The target is a bacterial SnoaL-like domain-containing protein.

Target sequence: METTQIEAKAKEFIDALHALEQGRADDANQLAALFAQNATLRNAALDNKEAEIKGADQILRFWIEYKETLGEVFSRFHHVIASDKAAGLFWTTTGVNPAGEAVNYHGSTLLQFGSEGKIEFFRGYYDTRELVVKSDS

Starting nanobody, numbered sequentially along the chain: QVQLQESGGGLVQPGGSLRLSCAASGTSVEDNAMGWYRQAPGKERELVASIMSDDTIRYAESVEGRFTISRDNVKNTLYLQMNSLKPEDTAMYYCRDVEKFSWGQGTQVTVSS

Folding the sequences together gives this model.
Amino acid sequence: METTQIEAKAKEFIDALHALEQGRADDANQLAALFAQNATLRNAALDNKEAEIKGADQILRFWIEYKETLGEVFSRFHHVIASDKAAGLFWTTTGVNPAGEAVNYHGSTLLQFGSEGKIEFFRGYYDTRELVVKSDS
Amino acid sequence: QVQLQESGGGLVQPGGSLRLSCAASGTSVEDNAMGWYRQAPGKERELVASIMSDDTIRYAESVEGRFTISRDNVKNTLYLQMNSLKPEDTAMYYCRDVEKFSWGQGTQVTVSS
């Protein structure tokens, strides 16, 4: 696919994620529909495992759990970088989870697309640095 | 601090039109994702329309084709043009800064003959 087509597909993912973040758990259906039937997903929430989530049903469940766990959040995407098969997304997510705790983290996502424009592979990379730079003392 | 003040609600007959306004301060309607939400009696608050900083717009299915979200970046104001209003549109309408999780106080829209 052309890089502009990959950029458009990444934008579809971003828009569907925003819809889930602004909406309810059943908005996960349209986000999951962007994934190929046999797609795989890895995410930092699966830390300390080489586990993959595979297939449309498990990916839908993952996005439902994303909404239920993070609650009211917003992901601001700073950069999207595309090749002929893949996009790198760079983001910051902020908000308040259902327990009332602040959510504030950043990272990147790799999306790899098949020939039909569906996501075949997703991997989230969290930036584990929520460091506050020490001020002068 | 974000302050959002809605106006433009009222009583209207079915098929009528209203334009809601949301004057914002302490935030930028241009730079932040903004939205209109509504809550009918006995129901959950729901998204009506949103507009992202890149002008991407989303509508609830129940209002698509009838409602139009827009903004005036000079006036720092968000709008909702509501056409072909139905009794089911009766609700309190709220402006929201989606990124700062801030709400206005709401403006009542009542569609009744």
């Amino acid at each position: 696919m052309e890089t502009t087509q990959i950029e458009a597909k990444a934008k579809e993912f971003i828009d569907a994620l925003h819809a889930l973040e602004q909406g309810r758990a059943d908005d996960a259906n349209q986000l999951a529909a962007l994934f190929a039937q046999n797609a795989t997903l890895r995410n930092a929430a699966l830390d300390n495992k080489e586990a993959e989530i595979k297939g449309a049903d498990q990916i839908l469940r993952f996005w439902i759990e994303y909404k239920e766990t993070l609650g009211e959040v917003f992901s601001r995407f700073h950069h999207v970088i595309a090749s002929d098969k893949a996009a790198g997304l760079f983001w910051t997510t902020t908000g308040v989870n259902p327990a009332g705790e602040a959510v504030n983290y950043h990272g990147s996502t790799l999306l790899q697309f098949g020939s039909e424009g569906k996501i075949e592979f997703f991997r989230g990379y969290y930036d584990t640095r929520e460091l506050v730079v020490k001020s002068d003392s | 601090q974000v302050q959002l003040q809605e106006s433009g609600g009222g009583l209207v007959q079915p098929g009528g039109s209203l334009r809601l306004s949301c004057a914002a301060s302490g935030t930028s309607v241009e730079d932040n994702a903004m939205g209109w939400y509504r809550q009918a009696p006995g129901k959950e608050r729901e998204l009506v329309a949103s507009i992202m900083s890149d002008d991407t717009i989303r509508y609830a299915e129940s209002v698509e084709g009838r409602f139009t979200i827009s903004r005036d970046n000079v006036k720092n104001t968000l709008y909702l043009q509501m056409n072909s209003l139905k009794p089911e549109d009766t609700a309190m309408y709220y402006c929201r800064d989606v990124e700062k999780f801030s709400w206005g106080q709401g403006t009542q829209v009542t569609v009744s003959s």

Every structure and binding outcome here is a computed prediction, with no affinity measurement behind it.

## Step 1: R58->F

The nanobody's R58, in CDR2, rests against A19 on a target helix. What does the mutation R58->F do?

Prediction: The mutation boosts binding, and this variant becomes the current lead. F58 keeps the contact with A19 and adds the target's D15 and H18. A flat, nonpolar ring probably covers this stretch of helix better than a flexible, charged arginine.

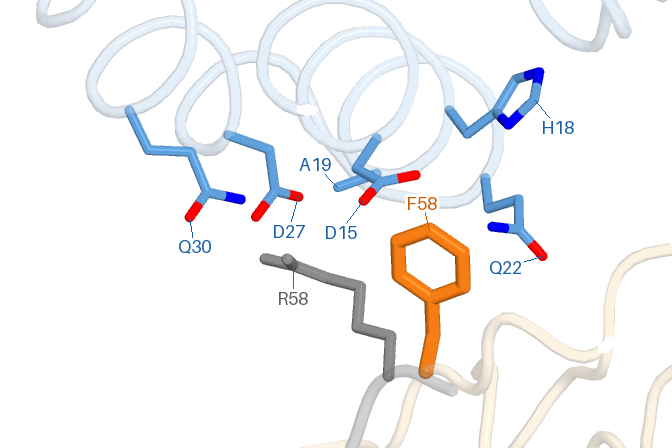
R58->F near the target's D15, H18, A19 and Q22, with the old side chain gray, the new one orange and target residues blue. Here and below, any dashes link polar atoms that lie close in one sampled model; a bond that most other predictions lack is treated as absent in the text.

## Step 2: A33->G and M52->Q

Binder residues A33 (CDR1) and M52 (CDR2) both touch F74 on a target strand, and M52 also reaches the target's H18. What happens with A33->G and M52->Q together?

Prediction: Binding falls sharply, and no reliable bound structure emerges. Both mutations reduce the nonpolar surface offered to F74, and glycine may also loosen CDR1, but this pair cannot show which matters.

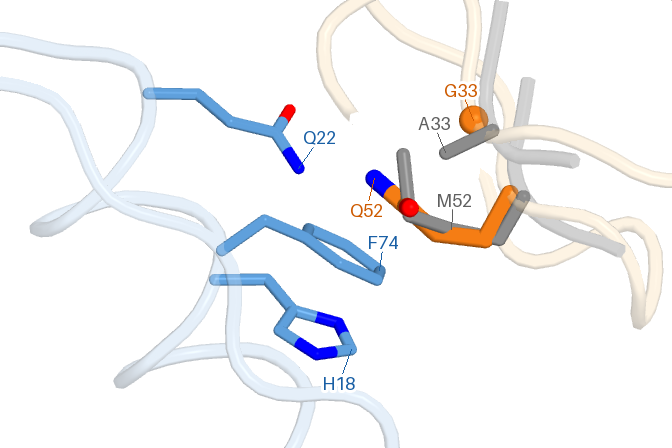
M52->Q and A33->G, with the target's H18, Q22 and F74.

## Step 3: T56->F

In the current lead, T56 in CDR2 hydrogen-bonds to the target's K11. How does T56->F fare?

Prediction: The variant binds far more weakly and has no dependable pose. Phenylalanine lacks the hydroxyl for that hydrogen bond, and its bulk is probably a poor fit beside the target's charged K11 and D15.

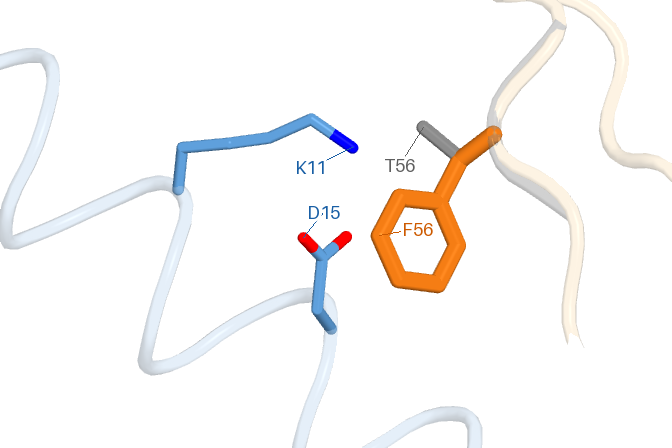
T56->F laid onto the earlier design's pose, beside the target's K11 and D15.

## Step 4: M52->Q and T56->F

The binder's M52 lies against the target's H18 and F74, while its T56 bonds to K11. What comes of combining M52->Q with T56->F?

Prediction: Binding is greatly diminished, again without a trustworthy complex. T56->F did as much alone, so we learn only that glutamine at 52 does not rescue it.

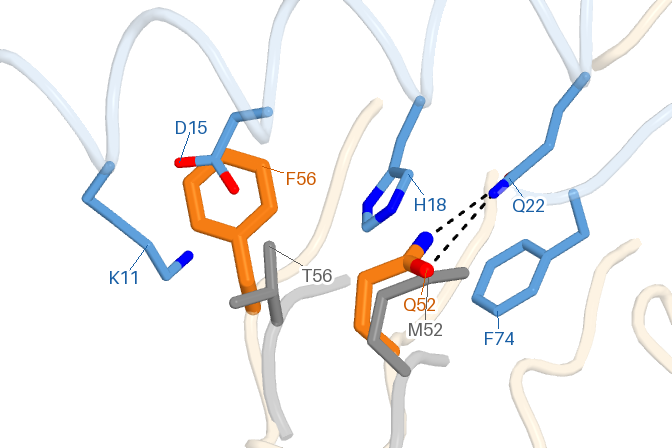
M52->Q and T56->F, with the target's K11, D15, H18, Q22 and F74.

## Step 5: M52->Q and I57->K

This step pairs M52->Q, at the position touching the target's H18 and F74, with I57->K, at a CDR2 position that has no consistent target contact. Which way does binding move?

Prediction: The pair binds more tightly and takes over as the current lead. Q52 hydrogen-bonds to the target's Q22, while K57 still has no regular partner. The binder's F58 now reaches Q22 too, although its D54 sits close to the like-charged target D15.

The new hydrogen bond is a plausible reason for the gain, but neither mutation was tried alone. Since glutamine can be accommodated at 52, A33->G becomes the likelier culprit in step 2.

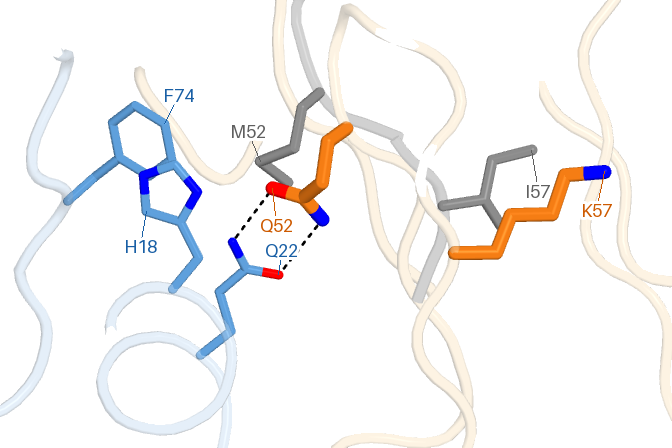
M52->Q, from the variant that also carries I57->K, with the target's H18, Q22 and F74.

## Step 6: V98->L

The binder's V98, in CDR3, nestles against the target's Q22. What is the effect of one more carbon, through V98->L?

Prediction: Binding drops steeply, and the model cannot place the nanobody with confidence. Leucine is also hydrophobic but is longer and branches farther from the backbone, so the problem is probably one of shape.

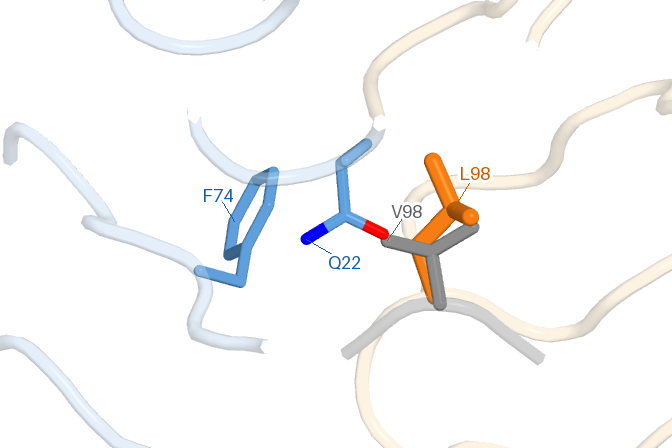
V98->L beside the target's Q22 and F74.

## Step 7: A33->G and T56->F

The current lead contacts the target's F74 through A33 and K11 through T56. How does it respond to A33->G plus T56->F?

Prediction: The result is much weaker binding, with no credible pose. The loss could come from T56->F alone, so the effect of glycine at 33 remains unsettled.

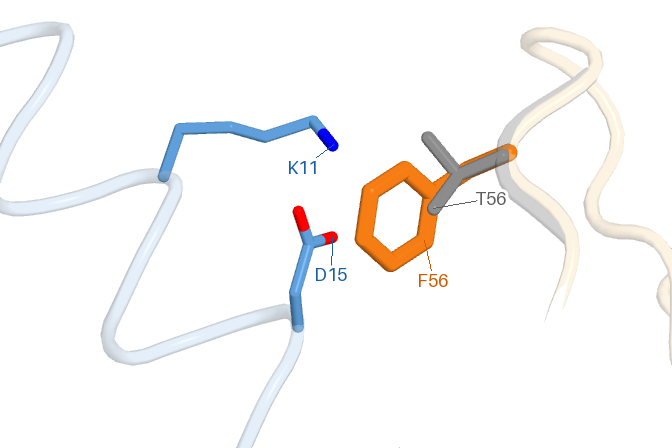
T56->F laid onto the earlier design's pose, near the target's K11 and D15.

## Step 8: T56->F and V98->L

Binder residues T56 and V98 meet the target's K11 and Q22, respectively. What if both grow, with T56->F and V98->L?

Prediction: This variant also binds far more weakly, and its placement is uncertain. Each mutation was damaging by itself, and there is no sign that one compensates for the other.

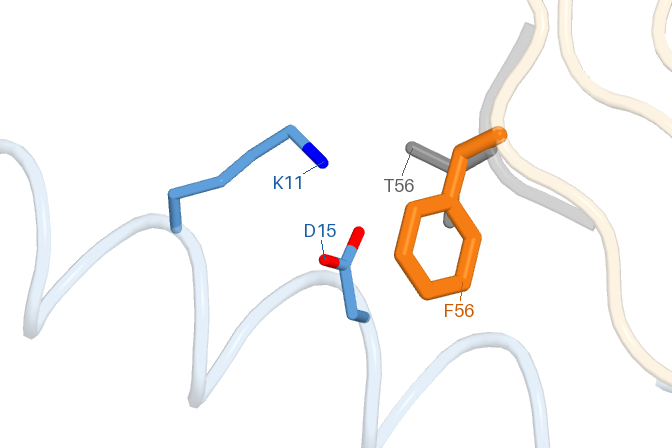
T56->F overlaid on the earlier design's pose, with the target's K11 and D15.

## Step 9: F58->V

The binder's F58 now spans the target's D15, H18, A19 and Q22. What does a smaller hydrophobic side chain, F58->V, do there?

Prediction: It diminishes binding, so F58 stays. V58 touches only A19. The close approach of binder D54 to target D15 also disappears, but any relief from repulsion is evidently not enough. Valine seems too short to cover the helix face.

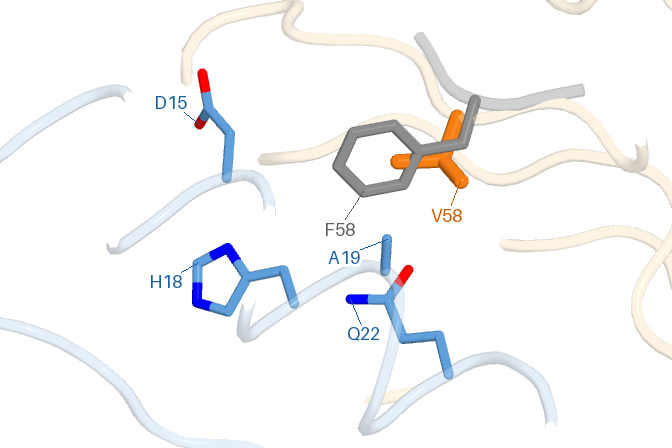
F58->V against the target's D15, H18, A19 and Q22.

## Step 10: S53->D

S53, in the binder's CDR2, makes no lasting contact with the target. What follows when S53->D puts a negative charge there?

Prediction: Binding tightens, and D53 joins the current lead. It forms a salt bridge with R76 on a target strand, an arginine already engaged by the binder's E99 and the backbone of D31. The likely benefit is an added charge pair from a position that had no contact to lose.

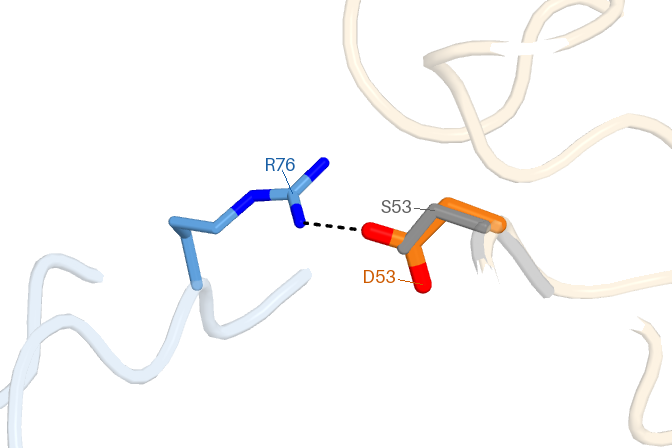
S53->D next to the target's R76.

## Step 11: F58->R and V98->D

In the current lead, F58 covers the target's D15, H18, A19 and Q22, and V98 touches Q22 and F74. How do F58->R and V98->D work together?

Prediction: They diminish binding severely. R58 reaches only A19. D98 touches and hydrogen-bonds to the target's Q22 but loses F74. The binder's Q52 also gives up its bond to Q22, and framework residue L47 loses contact with the target's Q22 and G23.

One new hydrogen bond apparently cannot repay so much lost contact. Step 1 suggests that arginine accounts for some of the drop, while the aspartate's share is unknown.

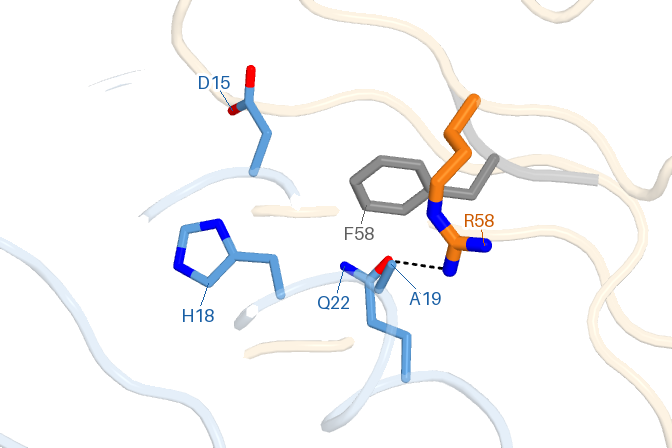
F58->R beside the target's D15, H18, A19 and Q22.

## Step 12: N32->S and F58->Y

The binder's N32, in CDR1, only grazes the target's R76, whereas F58 lies across D15, H18, A19 and Q22. What do N32->S and F58->Y bring?

Prediction: The double mutant binds more weakly than the current lead. S32 has no persistent target contact, and Y58 keeps only A19. The larger loss of contact is at 58, though this step alone cannot separate the two effects.

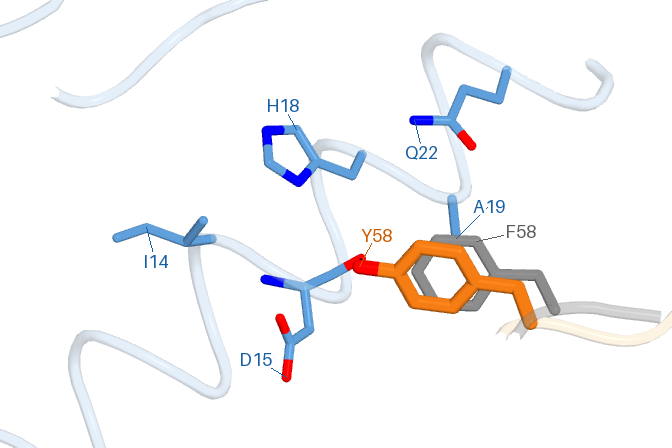
F58->Y with the target's I14, D15, H18, A19 and Q22.

## Step 13: F58->Y

With N32 left in place, F58->Y adds just a hydroxyl to the ring that covers those four target residues. How does it do alone?

Prediction: Binding is again diminished, so N32->S is not needed to explain the previous loss. Y58 touches only the target's A19, and binder D54 is no longer close to target D15. The hydroxyl may need room or a polar partner that this spot cannot offer, shifting the ring off the helix.

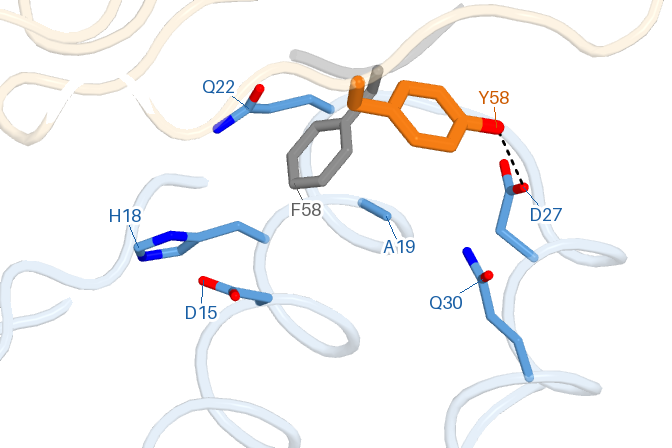
F58->Y near the target's D15, H18, A19 and Q22.

## Step 14: E99->V

E99, in the binder's CDR3, leans on the target's F74 and forms a salt bridge with R76. What does E99->V change?

Prediction: Binding is far weaker, with no convincing bound arrangement. Valine might suit an aromatic neighbor, but it cannot pair with arginine. Glutamate probably does two jobs here, with its carbon chain against F74 and its charged tip at R76.

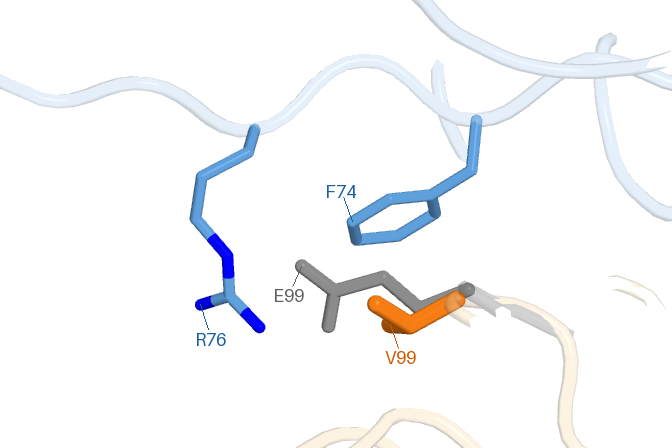
E99->V laid onto the earlier design's pose, with the target's F74 and R76.

## Step 15: R96->K and F101->Y

Two CDR3 residues of the binder face the target's E72: R96 forms a salt bridge with it, and F101 makes only slight contact. What is the result of R96->K with F101->Y?

Prediction: The pair boosts binding and is carried forward. K96 preserves the salt bridge, while Y101 hydrogen-bonds to E72 and sits against both E72 and the target's V96. Unlike at position 58, the tyrosine hydroxyl finds a partner. That may explain the gain, but the two mutations were only tried together.

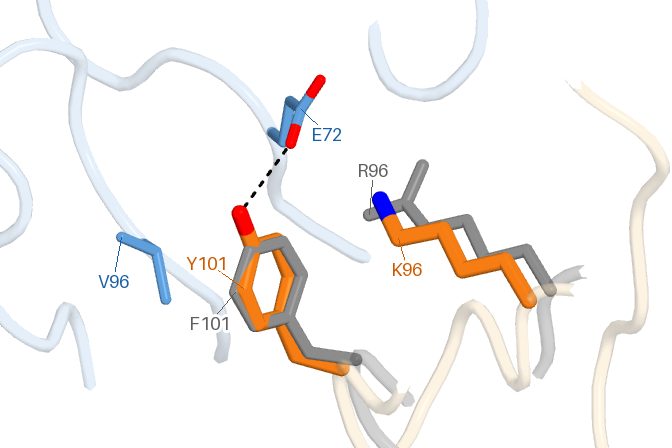
F101->Y and R96->K, with the target's E72 and V96.

## The resulting design

The best design overall carries M52->Q, S53->D, I57->K, R58->F, R96->K and F101->Y. It is predicted to bind far more tightly than the starting nanobody, and its interface is modelled with confidence.

Final sequence: QVQLQESGGGLVQPGGSLRLSCAASGTSVEDNAMGWYRQAPGKERELVASIQDDDTKFYAESVEGRFTISRDNVKNTLYLQMNSLKPEDTAMYYCKDVEKYSWGQGTQVTVSS

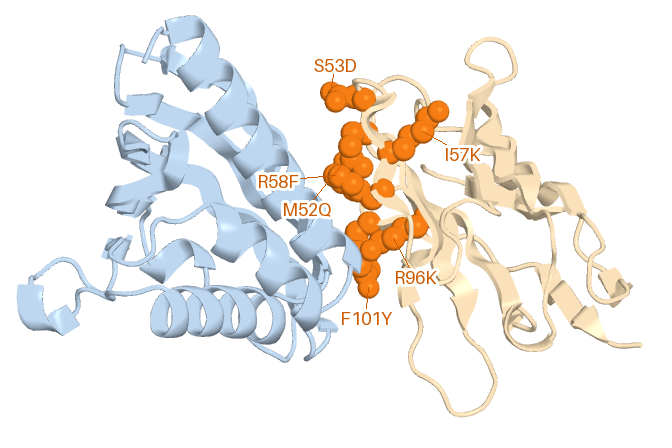
The whole final complex, with the target pale blue, the binder pale orange and side chains that differ from the start as orange spheres.

## What this target wants

On the target's helical side, the predictions favor phenylalanine at binder position 58, covering D15, H18, A19 and Q22. Target Q22 is a hub: binder S50 and Q52 hydrogen-bond to it, Y37 bonds to its backbone, and L47 and V98 press against it. Target K11 pairs with an acid at binder position 54 and a small hydroxyl side chain at 56.

On the strands, the predictions favor complementary charges around a nonpolar patch. Target R76 takes the binder's D53 and E99, and target E72 takes K96 and the hydroxyl of Y101. Target F74 is met by the binder's compact A33 and V98, along with E99.

The binder substitutions to avoid, on these predictions, are phenylalanine at 56, leucine at 98, valine at 99, and arginine, valine or tyrosine at 58. Glycine at 33 and aspartate at 98 are suspect, though each appeared only alongside another mutation.